# Mutating a minibinder against an ABM domain protein

The target was an ABM domain-containing protein from the Terrabacteria group. Its binding site ran along a helix, through the following loop and onto a strand, with hydrophobic side chains in the middle and charged ones around the edge.

Target sequence: MYARITVLEWKMGQKHEGMEEMLQLLRDRIVPTAKLQQGFKGFLGLLDRREGKAMAITLWEMETDLQASEVSGYYRAQLAELVPLSDLYTTPPYREVYEVIVQE

The starting design was a helical minibinder of 85 residues: VISKANIEAAVRKLKLFAGDIDEEELEEAFIEVMRERGYEVSDDDDDSLEGLTREQLAELARELMAKHPEFFDEAMAKAEARRRQ

Here is the predicted structure of the unmutated complex.
């Protein structure tokens, strides 16, 4: 099982509306589309309000499923969903990939 | 009809995700995608109330990123490389 972590850093002191819009985007567009992808196994949205950092974690059955999501253009399309809310961010998003060695 | 001012605002949002690309080049590519999707584009600088919705901008950004991945992949690669120190 493999995980892709997309990291966002944003401006400290953002209004509550920006966070509500991000949550709506995750529920209405990002997560439903992810569930349609081959080998998709789960989604975690993590938030550090003190450091202004968020992580979107997608879980994939096989490394090849994760790779296919990038080659197909699915991942790029999900990043495009973040563009309208760019006023919240300080940097472009970046990605990290890990093998999942323990899950409980 | 989408005004020039609204296009410039959208391009500023896109620029965060783009690397060192010239803003005029990004704007030209964005306008090309807009026209392909059937949007009418105006050179008028009038601050119209009629602008792109979040959904419209996301869809246009998706097509722009698919058509010109080179504009956007560099910015992500730099952020990833900095993390690998």
């Amino acid at each position: 099982m493999y995980a892709r972590i997309t990291v966002l850093e944003w401006k400290m002191g953002q209004k509550h509306e920006g966070m509500e819009e991000m949550l709506q985007l995750l529920r209405d567009r990002i997560v439903p589309t992810a569930k349609l992808q081959q080998g998709f196994k789960g989604f975690l949205g993590l938030l550090d309000r003190r450091e202004g950092k968020a992580m979107a974690i997608t879980l994939w059955e096989m490394e090849t499923d994760l790779q296919a999501s990038e080659v197909s253009g699915y991942y790029r399309a999900q990043l495009a969903e973040l563009v309208p809310l760019s006023d919240l961010y300080t940097t472009p998003p970046y990605r990290e990939v890990y093998e999942v060695i323990v899950q409980e | 009809v989408i005004s020039k001012a609204n296009i410039e605002a959208a391009v500023r949002k896109l620029k965060l995700f783009a690397g060192d690309i010239d803003e005029e080049e990004l704007e030209e590519a964005f306008i090309e995608v807009m026209r392909e999707r059937g949007y009418e584009v105006s050179d008028d600088d009038d601050d119209s109330l009629e602008g792109l919705t979040r959904e419209q901008l996301a869809e246009l950004a998706r097509e722009l990123m698919a058509k010109h991945p080179e504009f956007f992949d560099e910015a992500m690669a730099k952020a990833e490389a900095r993390r690998r120190q």

All structures and binding effects described here, however plausible, were computed rather than measured. Each round added mutations to the parent sequence, meaning the best design so far, and was judged against it.

## Binder helix 1 and the target loop

Round 1 made F17->L + D73->E. Binder F17, on helix 1, lay against target L82, V83, Y89 and P93, while D73, on helix 4, only grazed target R76. Predicted affinity decreased, and the parent sequence was kept. E73 formed a salt bridge with target R76, but L17 held only V83 and P93. The smaller leucine probably could not span the hydrophobic patch between the target's helix and loop.

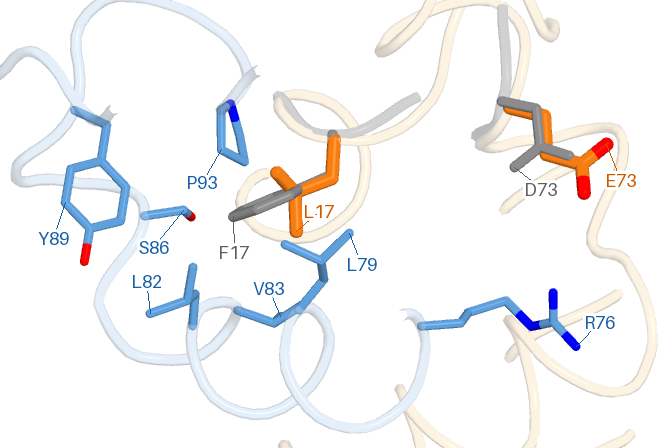
F17->L + D73->E, with old side chains in gray, new ones in orange, and target residues including R76, L82, V83, Y89 and P93 in blue. Throughout, dashed lines are the polar contacts of just the one model drawn; the text goes by what most predictions agree on, which may be fewer bonds.

Round 2 tried L16->F + F17->L. Next to F17 and its patch, binder L16 rested on target loop residues S86, Y89 and T91. The pair was predicted to be deleterious and was dropped. F16 extended to target P92 and P93, while L17 reached L79 but again lost L82 and Y89. A ring at position 16 apparently could not replace the one at 17.

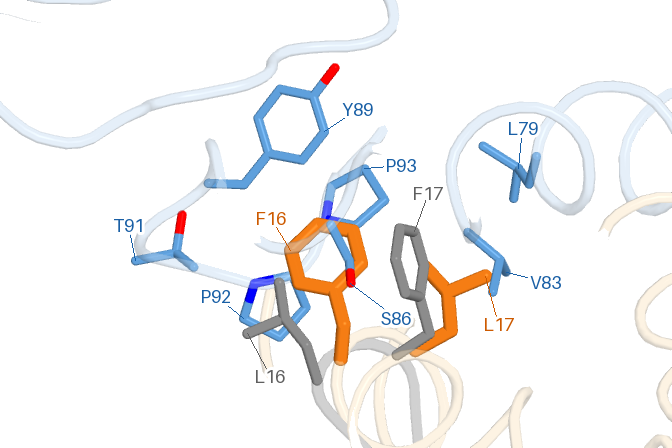
L16->F + F17->L beside target L79, V83, Y89, T91, P92 and P93.

Round 3 combined L16->F + L57->G, changing the same loop contact along with a helix 3 leucine that covered target V83 and P84. This variant was predicted to bind far more weakly and was discarded. F16 added target T90 and P92, but G57 scarcely reached P84. Glycine removes hydrophobic surface and tends to destabilize helices, making it the likelier cause, although it was not tested alone.

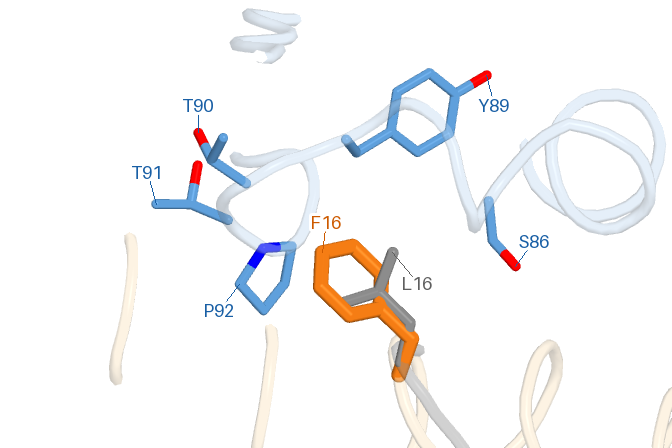
L16->F beside target S86, Y89, T90, T91 and P92.

## The target helix and its flanks

Round 4 introduced A58->Y + A75->M. Binder A58, on helix 3, sat against target E81 and P84, and A75, on helix 4, against P92. Predicted affinity was lower, so both alanines stayed. Y58 met target R29 and A80 and hydrogen-bonded to E81, but left P84, while M75 shifted to P93. Binder K13 and L16 also lost some loop packing, suggesting that the added bulk disturbed the fit nearby.

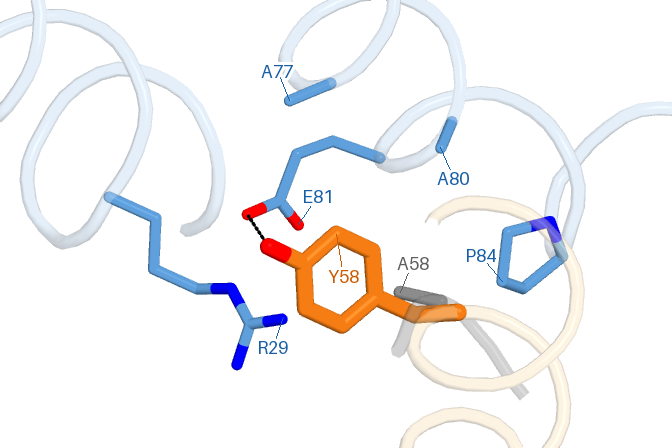
A58->Y among target R29, A77, A80, E81 and P84.

In round 5, F17->Y + M76->F added a hydroxyl to the ring in the hydrophobic patch and replaced a helix 4 methionine that touched target Y75 and L79. The combination was predicted to be harmful and was not kept. Y17 hydrogen-bonded to the backbone of target L82 but lost Y89, and F76 lay on L79 and P92. Burying a polar hydroxyl may have cost more than the bond returned.

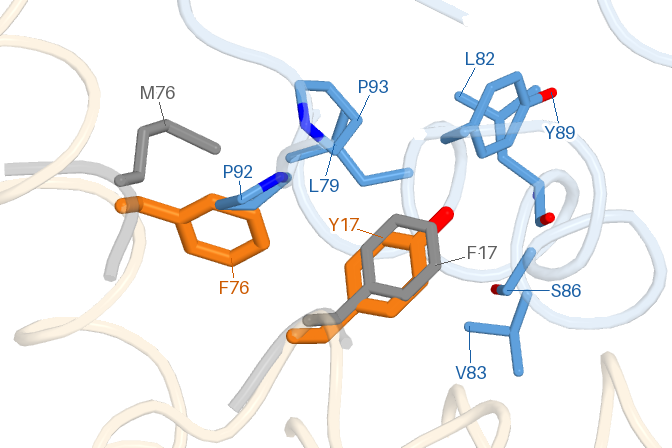
F17->Y + M76->F with target L79, L82, V83, Y89, P92 and P93.

Round 6 made R62->E + M65->I + M76->V. On binder helix 3, R62 touched target A77, and M65 spanned R76, L79 and A80; binder M76 lay on target Y75 and L79. Predicted affinity decreased, leaving the parent sequence unchanged. E62 still touched A77, but I65 lost L79 and V76 merely brushed P93. Short, branched side chains probably lacked methionine's reach, and glutamate may have been ill suited to the vicinity of target E81.

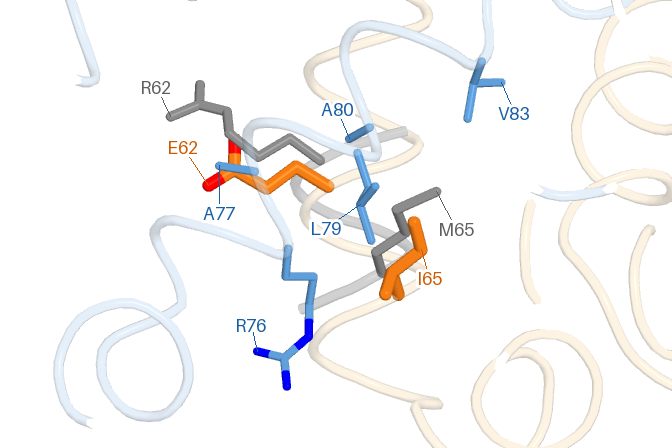
R62->E + M65->I facing target R76, A77, L79, A80 and V83.

Round 7 tested R62->K + M76->F, replacing the arginine on target A77 and the methionine on Y75 and L79. The design was predicted to bind more tightly and became the parent sequence. K62 lay along target A77, A80 and E81 and formed a salt bridge with E81, though near the like charge of R29. Binder E59 did the converse, pairing with R29 while approaching E81. F76 touched target L79 and P93. The charge network plausibly helped, but the phenylalanine may also have contributed, and its presence here pointed toward Y17 as the problem in round 5.

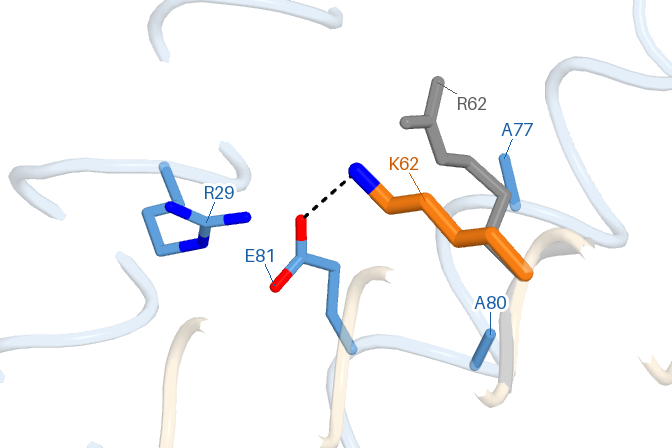
R62->K with target R29, A77, A80 and E81.

Round 8 made P69->A + R83->H, both on binder helix 4. P69 hardly reached target R76. R83 packed against and hydrogen-bonded to target Y94, formed a salt bridge with E9, and sat near the positive K53. Predicted affinity increased, and both mutations were carried forward. A69 settled against target R76, H83 kept only the packing on Y94, and binder A79 gained target P92. Removing proline may have let the helix seat better, or histidine may have eased repulsion from K53.

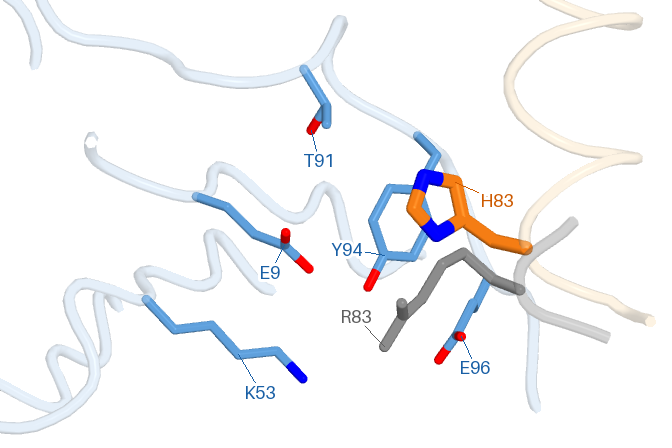
R83->H near target E9, K53, Y94 and E96.

Round 9 tried K62->T + M65->H. Binder K62 lay along target A77 and A80 and paired with E81, while M65 covered R76 and A80. Predicted affinity was much lower, and neither mutation was retained. T62 touched only A77 and H65 only R76, and the bridge from binder E59 to target R29 disappeared. Losing the charge network together with packing on A80 probably explained the large drop.

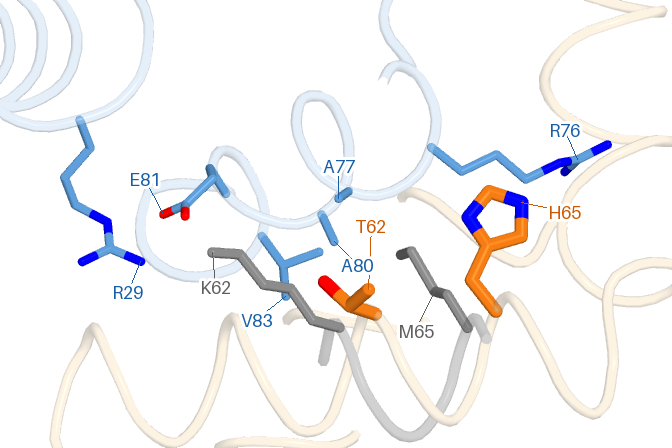
K62->T + M65->H opposite target R29, R76, A77, A80 and E81.

## The hydrophobic patch around target V83

Round 10 combined F17->A + A58->V + F76->L. Binder F17 contacted target L82, V83, Y89 and P93, A58 touched P84, and F76 touched L79. The set was predicted to be strongly deleterious and was dropped. V58 and L76 both gained neighbors, but A17 kept only V83, and binder L16 came away from target Y89, T91 and P92. Removing the ring likely left a cavity and loosened the adjacent loop contacts.

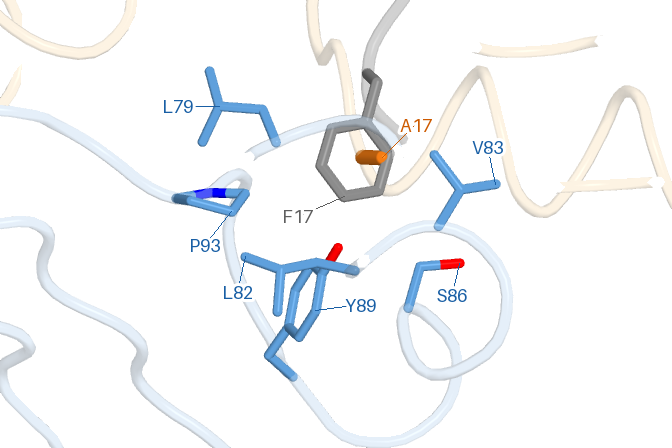
F17->A amid target L79, L82, V83, Y89 and P93.

Round 11 introduced F17->Y + L57->V. Both original binder residues rested on target V83, with F17 also reaching L82, Y89 and P93, and L57 reaching P84. The variant was predicted to bind more weakly, so the parent sequence stood. Y17 gained target L79 but again lost Y89, and V57 no longer reached V83. Either change could have left the patch less snugly covered.

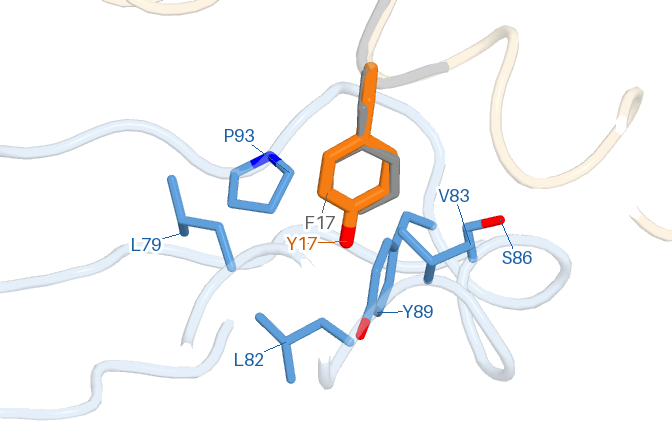
F17->Y with target L79, L82, V83, Y89 and P93.

Round 12 made L16->Y + F17->L. Binder L16 now lay on target Y89, T91 and P92, beside F17 in its usual patch. Predicted affinity decreased, and the pair was set aside. Y16 added target S86 and a hydrogen bond to the T91 backbone, while L17 once more lost L82 and Y89. As in round 2, extra loop contacts seemed unable to compensate for a smaller residue at 17.

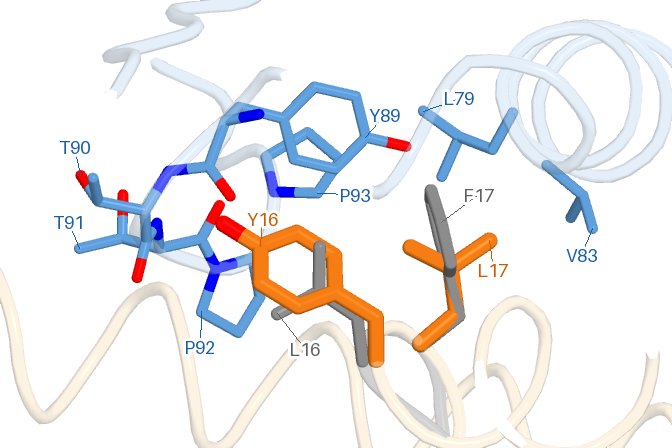
L16->Y + F17->L beside target V83, Y89, T91, P92 and P93.

## The target strand and the charged rim

Round 13 tested V1->M + E8->R + E80->D. Binder V1, at the N-terminus, and E8, on helix 1, had no lasting target contact; E80, on helix 4, formed a salt bridge with target R95. Together the mutations were predicted to be beneficial, and all entered the parent sequence. D80 kept the bridge and added a hydrogen bond to the R95 backbone, so the shorter acid may have fitted the strand better. M1 and R8 remained off the interface, though indirect effects could not be excluded.

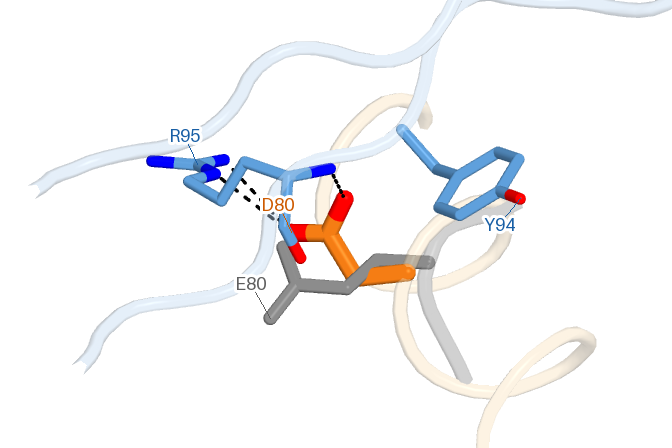
E80->D next to target Y94 and R95.

Round 14 made A58->E + D80->E. Binder A58 sat against target E81 and P84, and D80 held both the side chain and backbone of R95. Predicted affinity decreased sharply, and the parent sequence was retained. E58 paired with target R29 but lost P84 and brought its negative charge close to E81, while binder E80 lost the backbone hydrogen bond. Crowding and repulsion at 58 probably compounded the reversion at 80.

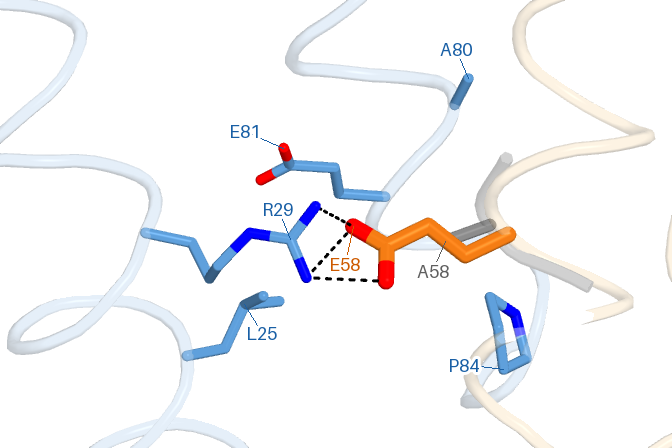
A58->E among target L25, R29, A80, E81 and P84.

Round 15 tried E59->R + A77->K. Binder E59 bridged to target R29 while lying near E81, and binder A77 only skimmed target R95. The mutations were predicted to be neutral and were not adopted. R59 made no persistent contact, and K77 stayed at the fringe of R95. Losing an attraction and a repulsion together may have roughly canceled out.

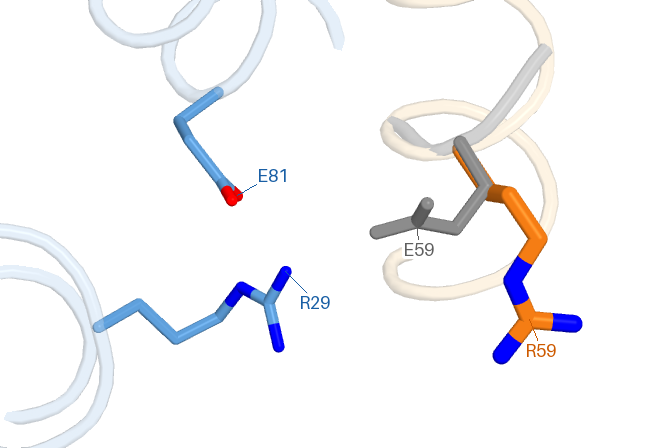
E59->R with target R29 and E81.

Round 16 introduced F76->Y + D80->W. Binder F76 rested on target R76 and L79, and D80 paired with R95. Predicted affinity was lower, and neither mutation was kept. Y76 hydrogen-bonded to target Y75 and touched L79 and P93. W80 lay on Y94 and R95, preserving the backbone bond but not the salt bridge, and binder F17 lost target Y89. The larger rings probably did not repay those losses.

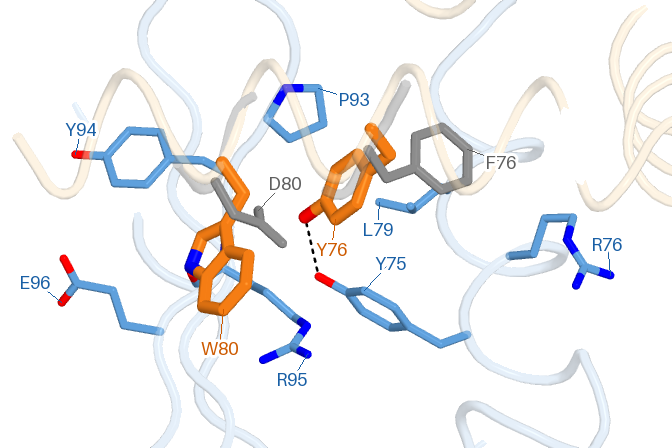
F76->Y + D80->W with target Y75, R76, L79, P93, Y94 and R95.

## The whole interface

The best design came from round 13 and was predicted to bind far more tightly than the starting design, with a confidently modelled interface. It carried V1->M + E8->R + R62->K + P69->A + M76->F + E80->D + R83->H.

Final sequence: MISKANIRAAVRKLKLFAGDIDEEELEEAFIEVMRERGYEVSDDDDDSLEGLTREQLAELAKELMAKHAEFFDEAFAKADARHRQ

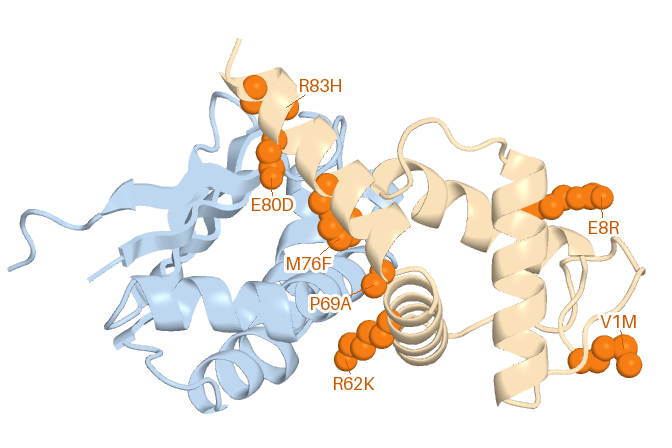
The final complex, with the target in pale blue, the binder in pale orange, and side chains that differ from the start as orange spheres.

Because mutations always came in groups, the preferences at single positions remained inferences. At the center, the predictions favored hydrophobic cover for target L82, V83, P84, Y89 and P93, supplied by phenylalanine at binder position 17 and leucines at 16 and 57. Along the target helix, they favored a small alanine at 58, lysine at 62 to pair with target E81, methionine at 65, alanine at 69 and phenylalanine at 76. At the strand, they favored aspartate at 80 against target R95 and histidine at 83 against Y94.

The predictions disfavored designs that shrank or hydroxylated binder F17, shortened L57, enlarged A58, put shorter residues at 62 and 65, or gave up the acid at 80. New hydrogen bonds and salt bridges did not rescue predicted affinity when the central hydrophobic packing was eroded.